# Changing a nanobody against dehydrogenase/reductase SDR family member 4

The target is dehydrogenase/reductase SDR family member 4: MSTKLNGKVAVITASTEGIGLAIAKRLASDGASVVISSRKLKKVTKAVDLLKKMGYQQVYGCRCHIGVAEDRKNLFRETMSIFGRIDIFVSNAAVNPFLGKILDCPQQVWDKIFDINVRAPFLMVKDAVPLIKKSQGGSVVFISSVAAYNPMRKIGAYSVSKTALLGLTKVLSQSLIEDNIRVNCVAPGVVETKSSRTIIAGNKTILEEIPLNRVAAPEEIAAVVSFLVSDDASYVSGETVTVAGGMISHL

The starting nanobody, numbered sequentially along its chain: EVQLQASGGGLVQAGGSLRLSCAASGSFIGIVQWAWYRQSPGKERELVAKSTSRGTSYADSVKGRFTISNDAAKNTVDLQMNSLKPEDTAVYYCNAQPIIFASGGLWLESVWGQGTQVTVSS

Structure prediction before any mutation:
């Protein structure tokens, strides 16, 4: 696609499927070397093989559970061993093991949501910053959600955790100015699956809360991440970009 | 993961009524659209009725005779079919479009129930 990320190394968490895989594909197509990671080695291997079949040879896979300190440190250690630098960190991993009213969320589940969705992303940035500084700067992107702005009633704890990433983005963007590291956030809306792409009998599904009247393709989220990590976004830091077809809160 | 269970079909005389029901189970955040489709032998599946947050709509051939309604608390959709005609004979399918959490994000799915036969004798 382009050469705008030639010579750059990107680490993307939870990048074996979904939005994370679309981000990895896009950054690779822009010329970056990419590190694929997720909790399951088999999924990591499959995603790496897919990208290599597409012609992207500077792809490395590493199993990483972001809730485990040694896994987080190992991910960056292996990245440095294979590629010798880190320029881009995309924090995409998240969990939501509970659907229900927020006051029914068990304490242990609440703690898990915050551990994975907020604490681990922060700790990974803390581990990555010294390495990105060796590259004389770079970029960090958090993947939040429109649920951070417009929560859905069955995912309250998840929504709060995604709101926390908005504040983390702003504080880190200020704190990392002297390190030449930009920090931004992408808040995706609802994304399509292959099954939801099918239009039966020619009738269009009406998605009233989404002004563009459709859900996004994963590639549309990845395109915004590509912009934010590129030199074209050199004056963009501390911002959250909603990518949700115009889906907005009441105000 | 999301499953639809349809019920309520059968044999009825022309002019009679039937009520179809469809229940959703599994893991989902909410359902943004419910629909009923039908398919007669040798024909393509056609939209009969749909329900969204903006309201309901109906195929011209069933307006005034069929009513779609849903119960968010039970995660069910019903189709009340009145003044049935032999032309309404078909296999009826419910469809739902849930928002689910998967792969760290929010995804729109499209899920189908099994068909239920409605036969209207003259």
């Amino acid at each position: 696609m382009s050469t705008k990320l030639n010579g750059k190394v990107a680490v993307i968490t939870a990048s074996t499927e979904g939005i994370g895989l679309a981000i990895a594909k896009r950054l690779a197509s822009d010329g970056a070397s990419v590190v694929i990671s997720s909790r399951k080695l088999k999924k990591v291997t499959k995603a790496v093989d897919l990208l290599k079949k597409m012609g992207y040879q500077q792809v490395y896979g590493c199993r990483c559970h972001i809730g485990v300190a040694e896994d987080r440190k190992n991910l960056f250690r292996e990245t440095m061993s294979i590629f010798g630098r880190i320029d881009i960190f995309v924090s995409n991993a998240a969990v939501n093991p509970f659907l229900g009213k927020i006051l029914d969320c068990p304490q242990q589940v609440w703690d898990k949501i915050f551990d994975i969705n907020v604490r681990a992303p922060f700790l990974m940035v803390k581990d990555a910053v010294p390495l990105i500084k060796k590259s004389q700067g770079g970029s960090v992107v958090f993947i939040s959600s429109v649920a951070a702005y417009n929560p859905m009633r069955k995912i309250g704890a998840y929504s709060v955790s995604k709101t926390a990433l908005l504040g983390l983005t702003k504080v880190l963007s200020q704190s990392l100015i002297e390190d030449n590291i930009r920090v931004n956030c992408v808040a995706p809306g609802v994304v399509e699956t292959k099954s939801s792409r099918t239009i039966i009998a020619g009738n269009k599904t009406i998605l009233e809360e989404i002004p563009l009247n459709r859900v996004a393709a994963p590639e549309e989220i990845a395109a915004v991440v590509s912009f934010l990590v590129s030199d074209d976004a050199s004056y963009v830091s501390g911002e959250t970009v909603t990518v949700a077809g115009g889906m907005i809160s009441h105000l | 993961e999301v499953q639809l269970q349809a019920s309520g079909g059968g044999l009825v005389q022309a002019g009679g009524s039937l009520r179809l029901s469809c229940a959703a189970s599994g893991s989902f955040i909410g359902i943004v659209q419910w629909a009923w489709y039908r398919q007669s032998p040798g024909k393509e599946r056609e939209l009969v009725a749909k329900s969204t947050s903006r309201g309901t709509s109906y195929a011209d051939s069933v307006k005034g005779r069929f009513t779609i309604s849903n119960d968010a608390a039970k995660n069910t959709v019903d189709l009340q079919m009145n003044s049935l005609k032999p032309e309404d004979t078909a296999v009826y399918y419910c469809n739902a479009q849930p928002i689910i959490f998967a792969s760290g994000g929010l995804w729109l799915e499209s899920v189908w129930g099994q068909g239920t036969q409605v036969t209207v004798s003259s």

All structures and binding effects here are computed estimates that experiments would have to confirm.

## Step 1: W107Y

The predicted binding call for W107Y is a gain. In the binder's CDR3, Trp107 lies against target Gly18, Val191, Glu192, Thr193 and Pro218. Tyrosine gives up Glu192 and Pro218 but meets Ile19 and hydrogen-bonds to its backbone, suggesting that a well-placed polar group outweighs ring area. Binder Tyr37 and Lys50 also gain hydrogen bonds to target Asn203. This variant becomes the parent.

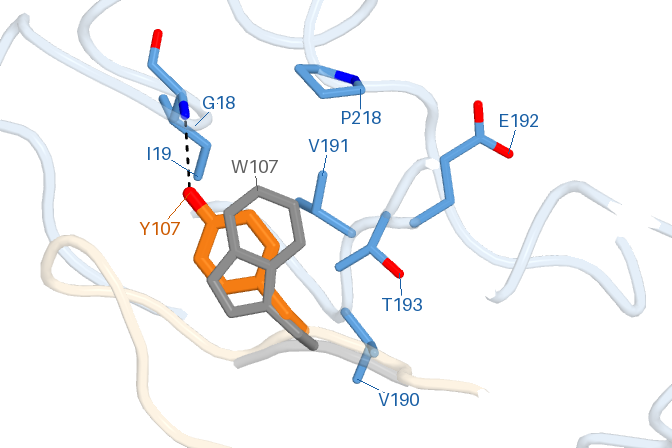
W107Y near target Gly18, Ile19 and Val191, with the old side chain gray, the new one orange and target residues blue. The close-ups each come from a single predicted structure, whose polar contacts are dashed; only those that persist from model to model count as bonds in the text.

## Step 2: I29T/G105T/Y107L/E109A

As long as I29T/G105T/Y107L/E109A is included, the binder is expected to fall far short of the parent. No reliable bound structure emerges. Leucine cannot replace Tyr107's hydroxyl at target Ile19, nor alanine Glu109's hydrogen bonds to target Thr193 and Ser195, but any of the four changes could be responsible.

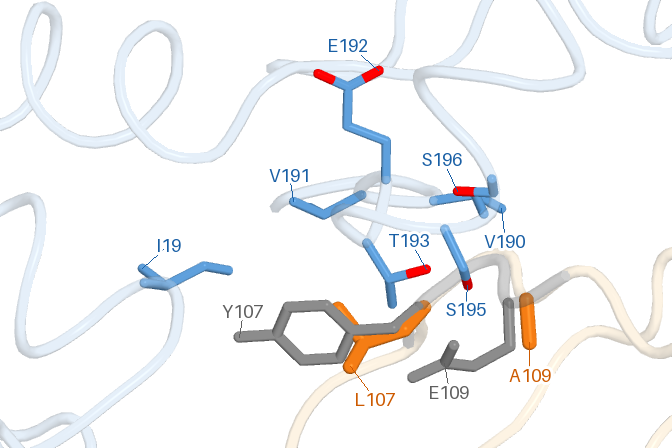
Y107L and E109A near target Ile19, Thr193 and Ser195.

## Step 3: L108I

L108I appears detrimental to predicted binding. This CDR3 residue keeps its backbone hydrogen bonds and even adds contacts with target Val190 and Thr205, but stops packing against Ser196. Binder Leu47 also leaves target Asn203. Branching closer to the backbone may fit less well, and the parent keeps leucine.

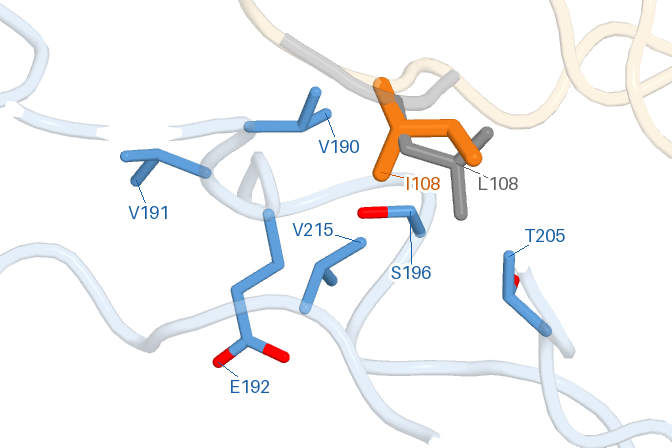
L108I among target Val190, Ser196, Thr205 and Val215.

## Step 4: Q97W/G105L

By the model's reckoning, Q97W/G105L is a far weaker binder than the parent. In the parent's CDR3, Gln97 hydrogen-bonds to target Thr205 and Gly105 grazes target Tyr158. The variant cannot be placed with confidence. A bulky indole may disrupt the Thr205 bond, though the two changes cannot be separated.

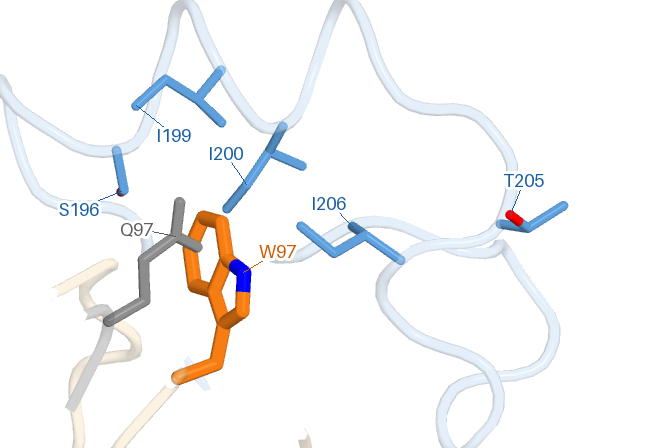
Q97W near target Ile200 and Thr205.

## Step 5: S27V/F28G/F101W/G104L

With S27V/F28G/F101W/G104L, predicted binding goes down sharply. The parent's CDR1 residues Ser27 and Phe28 only brush target Leu99. In CDR3, Phe101 rests on target Asn96 and Tyr158, and the Gly104 backbone hydrogen-bonds to that tyrosine. Enlarging both could crowd the loop, but there is no dependable structure to check.

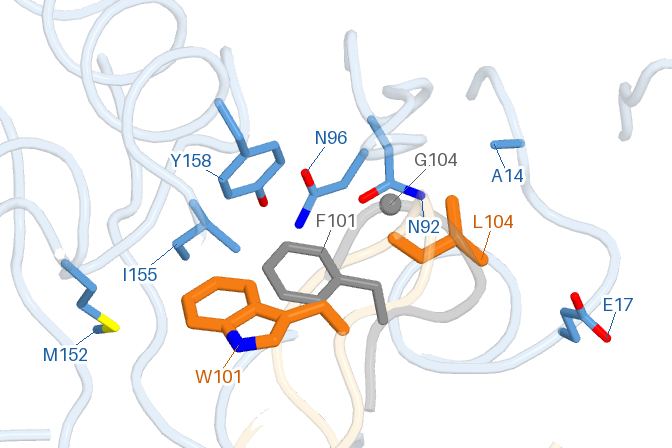
F101W and G104L near target Asn96 and Tyr158.

## Step 6: S27W/Q33K/F101I/L108H

The computed call for S27W/Q33K/F101I/L108H is a large loss. Binder Trp27 gains packing on target Pro97, Phe98 and Leu99, and Ile101 retains the phenylalanine's partners. Binder His108 hydrogen-bonds to target Glu192 but leaves Ser196. In CDR1, Lys33 loses the glutamine's contact with target Thr205, while binder Tyr37, Leu47 and Lys50 all release target Asn203. Loosening that patch plausibly outweighs the additions.

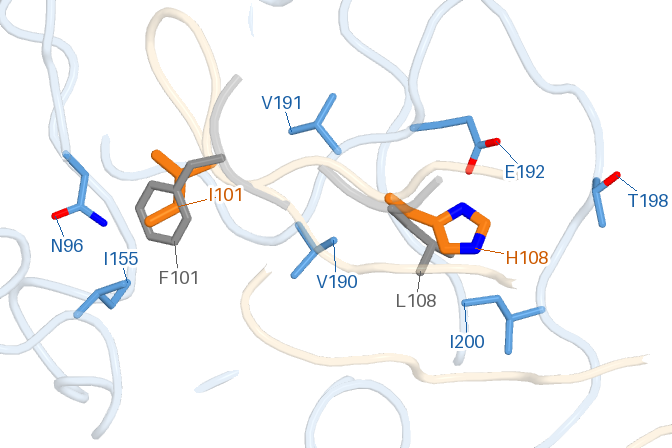
L108H and F101I with target Asn96, Tyr158, Val191 and Glu192.

## Step 7: L106V

As long as it carries L106V, the binder is predicted to underperform the parent. This CDR3 position still pairs with the backbone of target Val191 but loses its packing on Met152 and Val190. Valine is probably too short to reach those hydrophobic side chains.

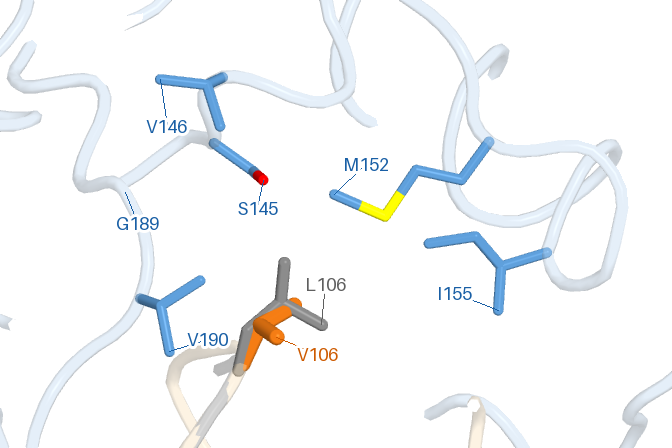
L106V near target Met152 and Val190.

## Step 8: L108F

L108F appears severely detrimental to modelled binding. Binder Leu108 sits against target Ser196 and Val215 while its backbone bonds to Val191, Thr193 and Ser196. Phenylalanine yields no trustworthy placement. Together with the isoleucine result, this suggests that leucine's shape matters beyond its hydrophobicity.

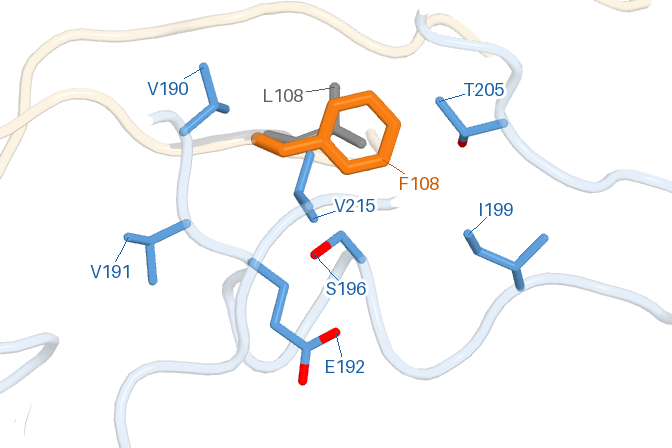
L108F near target Val191, Ser196 and Val215.

## Step 9: S103F/G105Q

The model reckons S103F/G105Q a stronger binder than the parent. In CDR3, Phe103 lies against target Glu17, as serine did. Where Gly105 hardly met the target, glutamine reaches its Ile19 and Pro188 and hydrogen-bonds to the Ser144 backbone. Filling that space with a polar-tipped side chain may help, although neither change is tested alone. Binder Tyr107 loses its packing on target Ile19, and binder Glu109 its bond to target Thr193. This is the new parent.

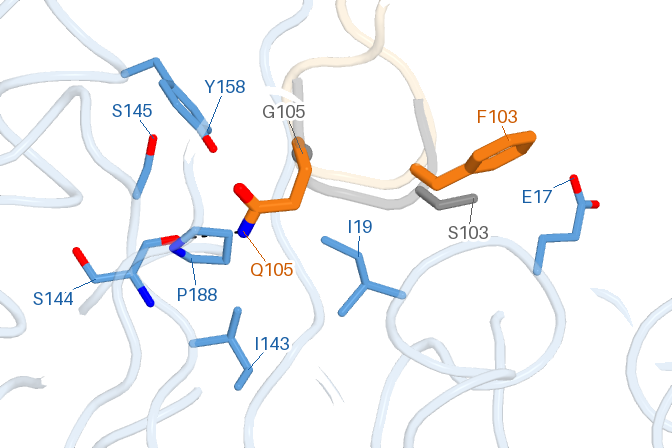
G105Q and S103F with target Glu17, Ile19, Ser144 and Pro188.

## Step 10: G30W/F103D/Q105G/Y107W

What happens to predicted binding with G30W/F103D/Q105G/Y107W is a steep drop. Binder Asp103 puts a negative charge beside target Glu17, where repulsion is likely. The two reversions remove the hydrogen bonds to the target backbone at Ser144 and Ile19, and Trp30 in CDR1 merely skims target Met152 and Glu209. Each change's share is unknown.

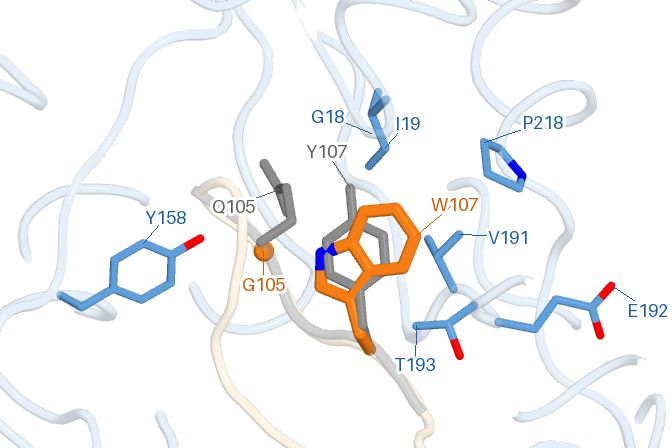
Y107W and Q105G near target Ile19, Tyr158 and Val191.

## Step 11: V32I/R54K/Q97D/E109D

The modelled call for V32I/R54K/Q97D/E109D is a gain. In CDR1, residue 32 shifts from target Leu207 to Thr205, while Lys54 in CDR2 keeps a positive charge against target Glu208. Binder Asp97 preserves the bond to target Thr205, and the shorter Asp109 restores one to target Thr193. Binder Gln33 also gains a hydrogen bond to target Asn203. No single change can be credited, and all four pass into the parent.

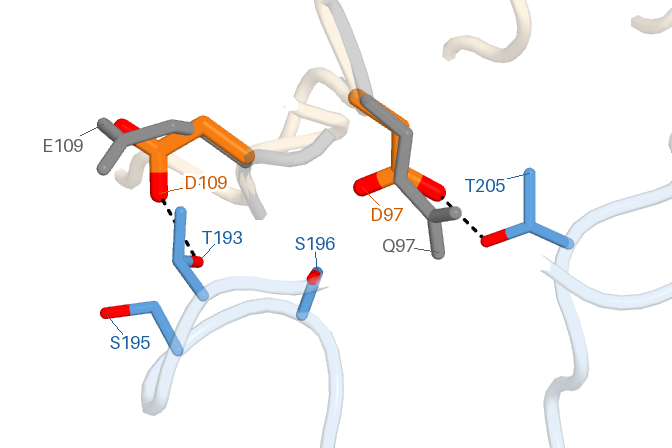
E109D and Q97D with target Thr193 and Thr205.

## Step 12: L106F

With L106F included, the binder is expected to trail the parent badly. Backbone pairing with target Val191 survives, but the ring lies on Ile155 instead of Met152. Binder Ile29 loses its own contact with target Ile155, and binder Leu108 and Ser110 lose packing too. The ring seems to displace a neighbour and unsettle the loop.

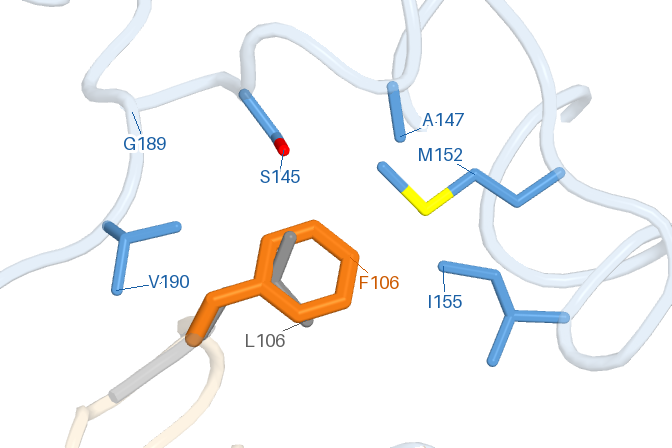
L106F near target Met152 and Ile155.

## Step 13: S27D

S27D appears to harm predicted binding. Binder Ser27 scarcely reaches target Leu99, whereas aspartate packs against it, so no lost contact explains the result. Holding a carboxylate beside a hydrophobic side chain may carry a desolvation cost.

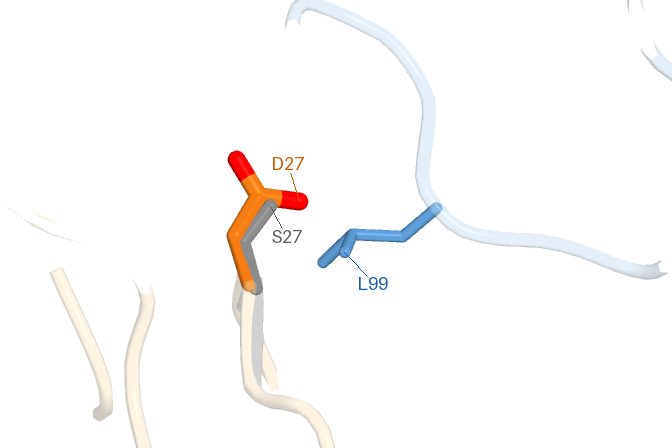
S27D beside target Leu99.

## Step 14: D109S

By the model's reckoning, D109S binds more weakly than the parent. Serine hydrogen-bonds to target Ser195 but surrenders the aspartate's bond and packing at Thr193, apparently a poor trade. Binder Thr52, Leu108 and Ser110 also lose packing on target Ile206, Leu207 and Ser196, respectively.

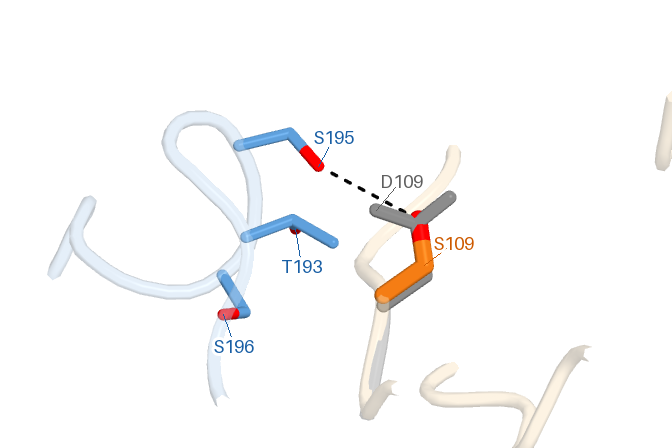
D109S near target Thr193, Ser195 and Ser196.

## What this target wants

The best design comes from step 11, carries V32I/R54K/Q97D/S103F/G105Q/W107Y/E109D, and is predicted to bind far better than the start: EVQLQASGGGLVQAGGSLRLSCAASGSFIGIIQWAWYRQSPGKERELVAKSTSKGTSYADSVKGRFTISNDAAKNTVDLQMNSLKPEDTAVYYCNADPIIFAFGQLYLDSVWGQGTQVTVSS

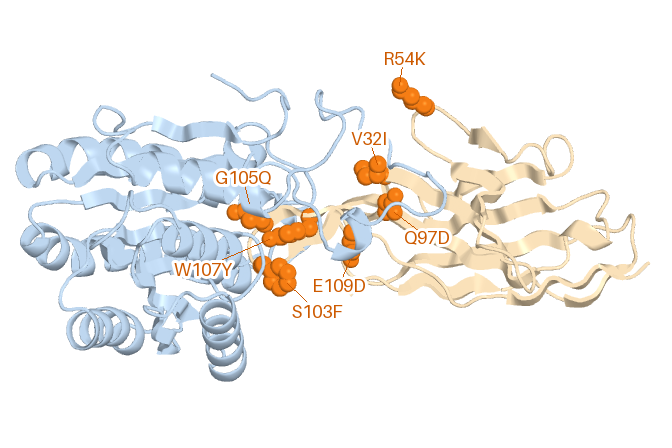
The final complex, with the target pale blue, the binder pale orange and side chains that differ from the start as orange spheres.

The predictions favor a CDR3 that pairs its backbone with target Val191 and Thr193, using leucines at binder positions 106 and 108. They prefer Tyr107 for bonding to the target's Ile19 backbone, and Asp109 for engaging target Thr193. Evidence from combined changes also supports binder Phe101, Phe103, Gly104 and Gln105. A second patch places polar binder residues Gln33, Tyr37, Lys50 and Asp97 around target Asn203 and Thr205.

They disfavor β-branched residues or phenylalanine at binder positions 106 and 108, serine at 109, and aspartate at 27. Less certainly, they also argue against a negative charge facing target Glu17 and added bulk at binder positions 97, 101 and 104.